User: The target is a DUF6514 family protein from Clostridium.

Target sequence: MLVVESLKRNFYDENSQKEYFYRLTVKNYEDEDFYGIEIERHDFEKNNLVNIEREYMDYVETDRTKALELLEMVWENQVSPIHLIDILGAYSDNTIERYSLNKELFCV

Starting minibinder: MSEKFEEVIKVIRENYGKYKDPDEFLDFLWKKVGIRGFGFSIEELAAIYRLIDNLFEEKKKEQ

Computed backbone of the complex, before any changes:
């Protein structure tokens, strides 16, 4: 797995800080590139790291431009790692390519 | 934002108070209301999850 792009977002209030890392990943499988999304969030209280949430979903896009657009959308809308699978799962229910590919990869 | 999105926001605001746990409420939305099949955009989905988190956080403060 190779990280192709990374975006960062910070959220602050008086008692807490959250740092979000949004990563586009790529895997090559049978001479074809498959892109994934990873989100990592670091939670701080009074400058102490108190929690890390990390989630990823592979095989969400095969087109790099669409994958970058998806990365920007999750970054722009501050998608949380705890919601990533649900949001991308719901989003991709209308993507025949993604579901067909996942079934094929897991039905061997 | 879509008309279906505005309808779901109304459903969320009208029904979240019936649930103590946001996970139980999400299960209601996805399984009982069936909103997974509505074709929401990433922007709409992010707004939905953010609203639910905010509403249940506010509810805890009102105890």
């Amino acid at each position: 797995m190779l990280v192709v792009e990374s975006l960062k977002r910070n959220f602050y209030d008086e008692n807490s800080q959250k740092e979000y890392f949004y990563r586009l990943t790529v895997k090559n499988y049978e001479d074809e590139d498959f892109y994934g999304i990873e989100i990592e969030r670091h939670d701080f209280e009074k400058n102490n790291l108190v929690n890390i949430e990390r989630e990823y979903m592979d095989y969400v896009e095969t087109d790099r431009t669409k994958a970058l657009e998806l990365l920007e959308m999750v970054w722009e809308n501050q998608v949380s790692p705890i919601h990533l699978i649900d949001i991308l799962g719901a989003y991709s229910d209308n993507t025949i390519e993604r579901y067909s590919l996942n079934k094929e990869l897991f039905c061997v | 934002m879509s008309e279906k999105f505005e309808e779901v926001i109304k459903v969320i605001r009208e029904n979240y108070g019936k649930y103590k746990d946001p996970d139980e409420f999400l299960d209601f939305l996805w399984k009982k209301v069936g909103i997974r099949g509505f074709g929401f955009s990433i922007e709409e989905l992010a707004a939905i999850y953010r609203l639910i988190d905010n509403l249940f956080e506010e509810k805890k403060k009102e105890q």

All structures and binding changes here are computed, not measured, and reflect how favorable each variant's predicted interface looks.

What happens with L45->I and Y49->Q, both in the binder's third helix?

Model: Predicted affinity falls sharply. In the starting sequence, L45 rests against target I87, A90 and Y91, and Y49 against target H83, D86 and I87. The variant cannot be placed reliably. Altered branching or the missing aromatic ring could spoil the fit around I87, but this pair does not separate the two.

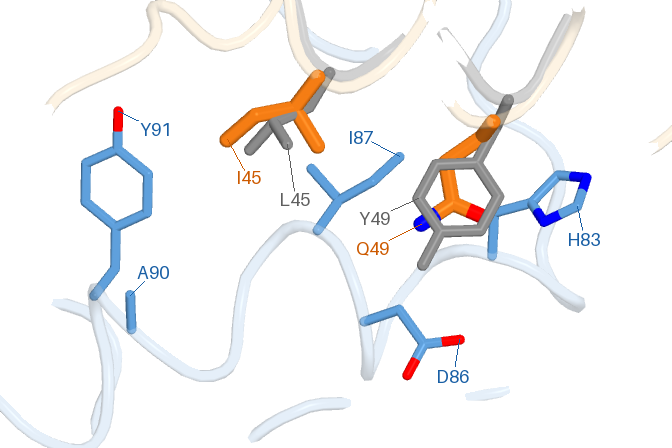
L45->I and Y49->Q near target H83, D86, I87, A90 and Y91, with old side chains gray, new ones orange and target residues blue. In every panel, a dashed line is a polar contact in that particular model; the text follows the consensus of the predictions, so the two can differ.

User: What about I42->L, in the same helix?

Model: It is predicted to be tolerated, with no gain, so the parent sequence stays. Leucine keeps isoleucine's contacts with target M73, V74 and Y91 and trades L70 for N77. This largely hydrophobic patch seems to accept either shape.

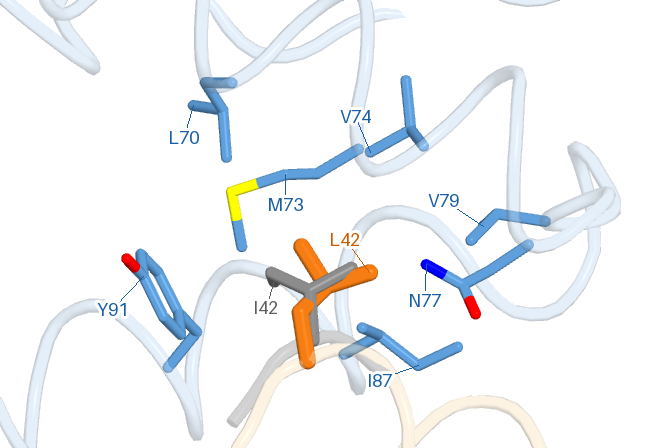
I42->L with target L70, M73, V74, N77 and Y91.

User: And E43->D next door?

Model: This change is expected to reduce affinity and is dropped. E43 touches target N77, while the aspartate variant has no dependable pose. The charge is unchanged, so a shorter reach may matter in this arrangement.

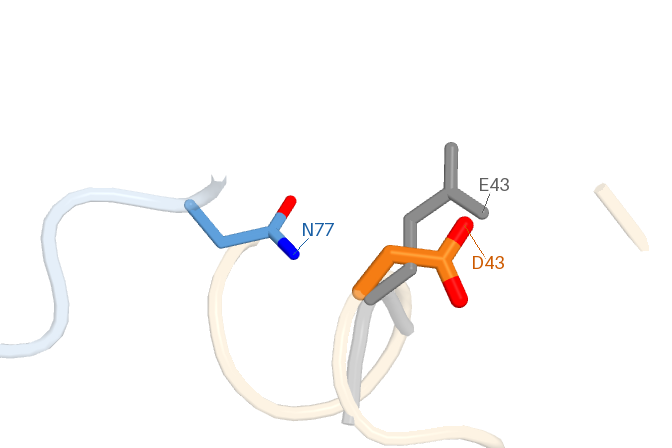
E43->D beside target N77.

User: How does Y49->F fare?

Model: Predicted affinity rises, and this variant becomes the parent sequence. Phenylalanine meets the same target residues as tyrosine, H83, D86 and I87, and binder W30 gains a contact with target D86. The ring apparently supplies the useful packing, and the hydroxyl may be awkward to accommodate.

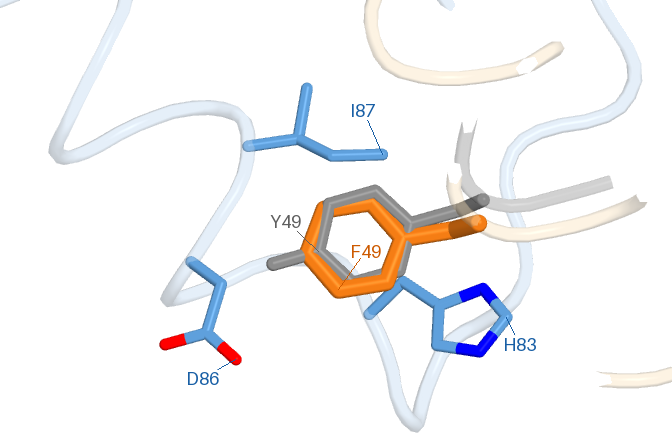
Y49->F against target H83, D86 and I87.

User: What do R36->P, in a binder loop, and R50->G, in the third helix, do together?

Model: They are predicted to be very damaging and are not kept. In the parent, R36 lies against target G89 and A90, hydrogen-bonds to the G89 backbone and forms a salt bridge with target D93. R50 hydrogen-bonds to the backbone of target N77. Neither new side chain can make those bonds, and glycine may also loosen the helix. No reliable pose emerges, and either change could be responsible.

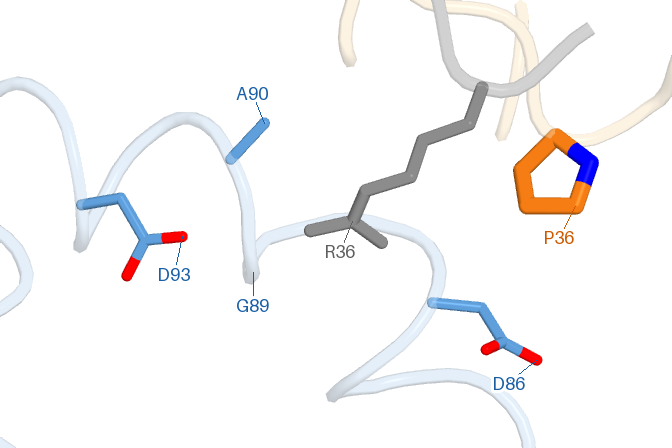
R36->P near target D86, G89, A90 and D93.

User: What does I42->P do?

Model: It is expected to enhance affinity and is carried forward. Isoleucine touches target L70, M73, V74 and Y91, whereas proline sits against L88 and Y91 as the binder shifts. Binder E43 moves from target N77 to M73, binder A46 gains target N77 and I87, and R36 loses its salt bridge to target D93. The compact, nonpolar ring may let the helix settle more snugly.

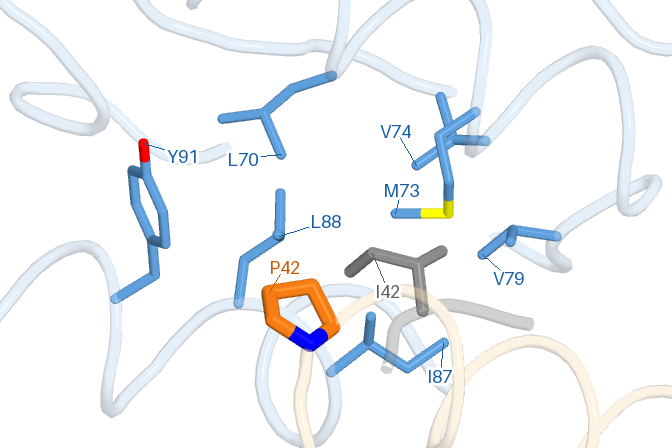
I42->P with target L70, M73, V74, L88 and Y91.

User: How about R36->P with L45->H?

Model: Predicted affinity drops steeply, so the parent stands. R36 now only grazes target D86, and proline makes no lasting contact. Histidine keeps L45's contact with target I87, adds one with D86 and hydrogen-bonds to its backbone, but binder W30 loses D86. A polar ring may suit this spot poorly, though the loop proline could also contribute.

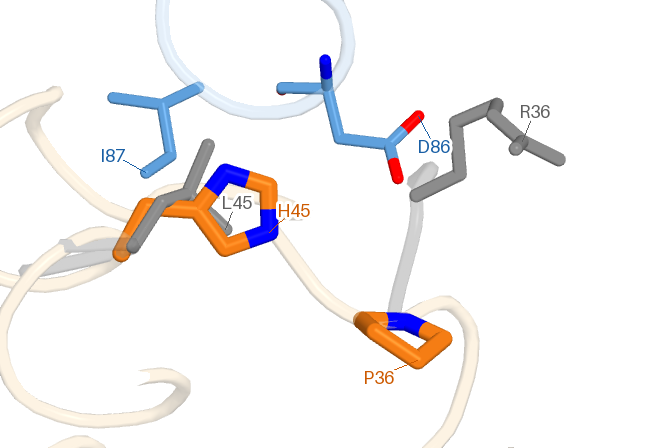
L45->H and R36->P near target D86 and I87.

User: And E43->T?

Model: Predicted affinity holds steady, and the parent is retained. Threonine touches target M73 just as glutamate does. In the shifted pose, neither the charge nor the length of E43 seems necessary.

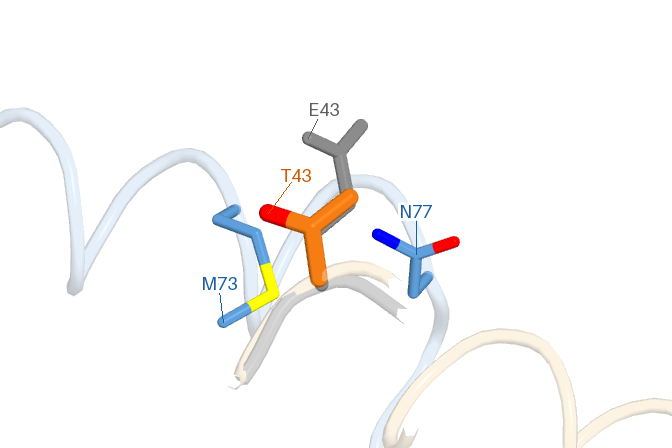
E43->T near target M73 and N77.

User: What comes of P22->M, in the second helix, with A47->M, in the third?

Model: The pair is predicted to be advantageous, and both changes enter the parent sequence. P22 has no consistent target contact, while the longer, flexible methionine reaches target H83. Position 47 only brushes target N77, before and after. The new H83 contact is a plausible explanation, but neither change is tested alone.

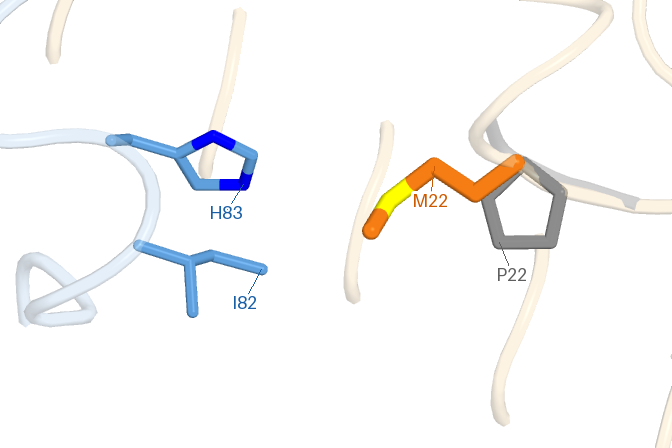
P22->M near target I82 and H83.

User: What about L26->F, in the second helix, with F49->R?

Model: A large loss of affinity is expected, and both are discarded. L26 lightly touches target H83 and F49 covers target H83, D86 and I87, but the variant's placement is uncertain. Arginine puts a charge where a nonpolar ring fits, and the bulkier F26 might add crowding.

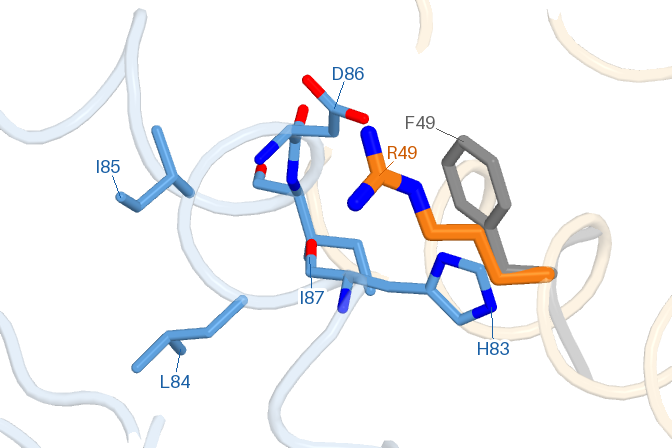
F49->R near target H83, D86 and I87, with the variant overlaid on the parent's pose.

User: How does P42->E compare with the parent?

Model: Predicted affinity falls a long way, so proline stays. P42 nestles against target L88 and Y91, while glutamate yields no trustworthy pose. A carboxylate is probably costly to bury on a patch that accepts isoleucine, leucine and proline.

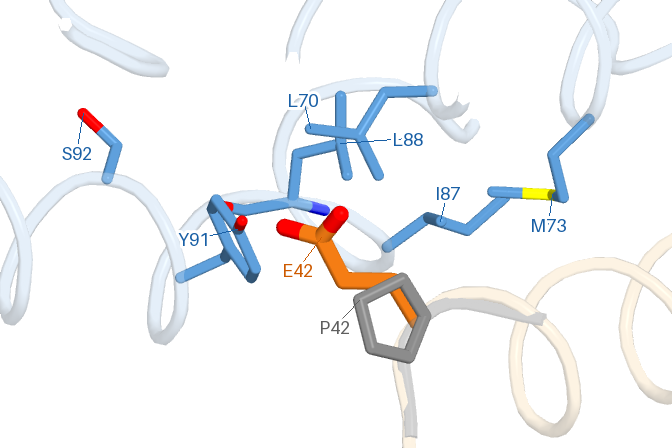
P42->E near target M73, L88 and Y91, with the variant overlaid on the parent's pose.

User: What happens with L45->S and E57->K, further along the third helix?

Model: Together they are predicted to be highly damaging and are set aside. Serine still touches target I87 but offers much less nonpolar surface than leucine. E57's salt bridge with target K18 gives way to faint lysine contacts with target F11 and D13. Binder R50 also moves from target Q78 to N77, losing its hydrogen bond to the Q78 backbone. This variant alone cannot apportion the loss.

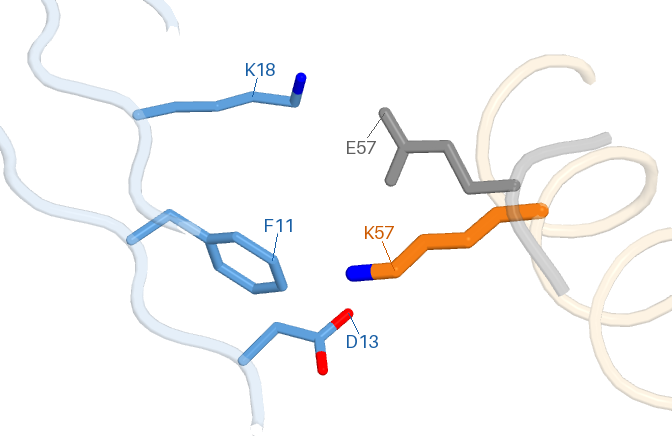
E57->K near target F11, D13 and K18.

User: And D53->Q, in that same helix?

Model: It is expected to reduce affinity greatly, so D53 remains. Aspartate hydrogen-bonds to target H83, whereas glutamine merely skims target Q78. Binder R50's bond to the Q78 backbone and binder E57's salt bridge to target K18 also disappear. The short, charged side chain seems well matched to the histidine.

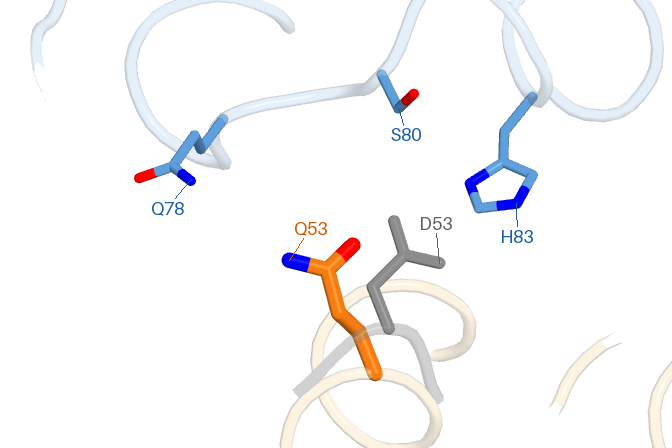
D53->Q near target Q78, S80 and H83.

User: What about E43->L?

Model: The change is predicted to be neutral and is not adopted. Leucine keeps glutamate's contact with target M73, and its extra hydrophobicity brings no evident benefit.

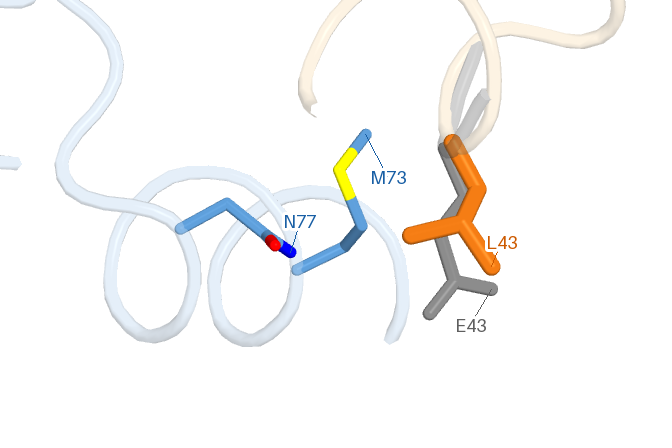
E43->L near target M73 and N77.

User: How does F49->Q fare?

Model: Predicted affinity declines sharply, and F49 is kept. Glutamine still touches target H83 and I87, and even hydrogen-bonds to H83, but loses phenylalanine's contact with D86. The bonds from binder R50 and E57 to target Q78 and K18 go too. One hydrogen bond apparently cannot replace a broad aromatic face.

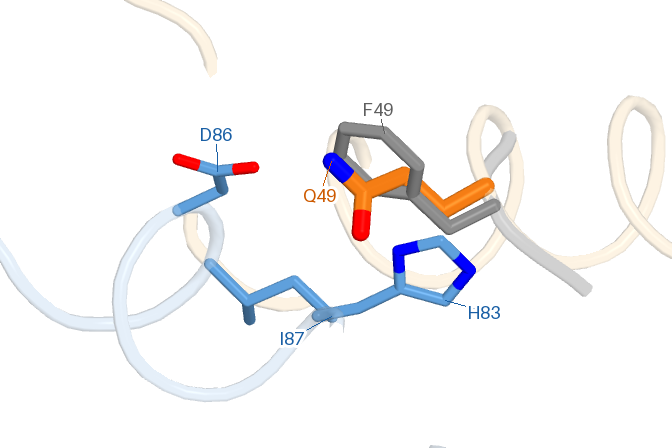
F49->Q against target H83, D86 and I87.

User: And E57->R?

Model: It is predicted to be tolerated, leaving the parent in place. The salt bridge with target K18 is exchanged for one with target D13, plus contact with target F11. Binder R50 leaves target Q78 for N77 and approaches the like-charged target R9. The K18 and Q78 bonds therefore look replaceable, which suggests that L45->S, more than the charge reversal, explains the earlier loss with E57->K.

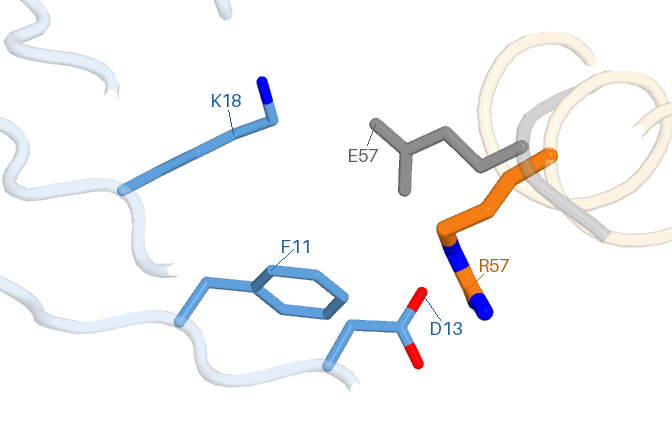
E57->R near target F11, D13 and K18.

User: Which design is best overall, and what does this target want from a binder?

Model: The best carries P22->M, I42->P, A47->M and Y49->F. Its predicted affinity is far above that of the start, and its interface is modelled with confidence.

Final sequence: MSEKFEEVIKVIRENYGKYKDMDEFLDFLWKKVGIRGFGFSPEELAMIFRLIDNLFEEKKKEQ

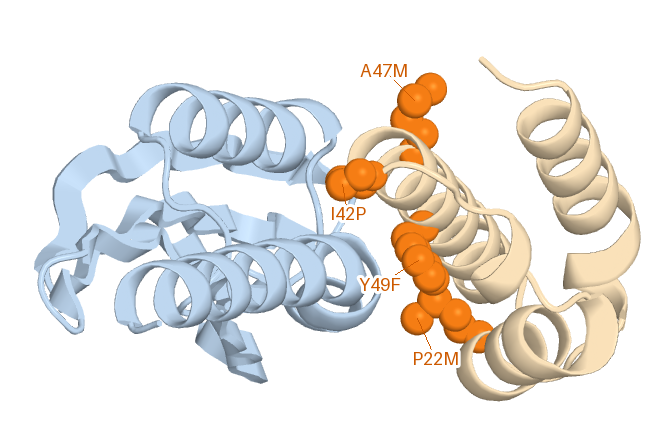
The final complex, with the target pale blue, the binder pale orange and side chains that differ from the start as orange spheres.

The predictions favor a binder helix laid across target M73, H83, D86, I87, L88 and Y91. Its clearest preferences are an aromatic ring at 49, ideally phenylalanine, a nonpolar residue at 42, with proline the best tried, and aspartate at 53 to bond with target H83. Leucine at 45, against target I87, looks worth keeping, although it is only ever changed alongside another residue. Binder A46 adds packing, as do M22 and W30 from the second helix, with M22 favored only as a pair with M47.

There is more freedom elsewhere. In the final pose, position 43 accepts glutamate, threonine or leucine, though aspartate is unfavorable in the starting pose. Position 57 can use glutamate to pair with target K18 or arginine to pair with target D13, which binder K61 also engages in the final design.

The predictions argue against glutamate at 42, glutamine at 49 or 53 and, less certainly, arginine at 49 or polar residues at 45. Above all, they disfavor trading the central nonpolar packing for polar groups, even ones that add a hydrogen bond.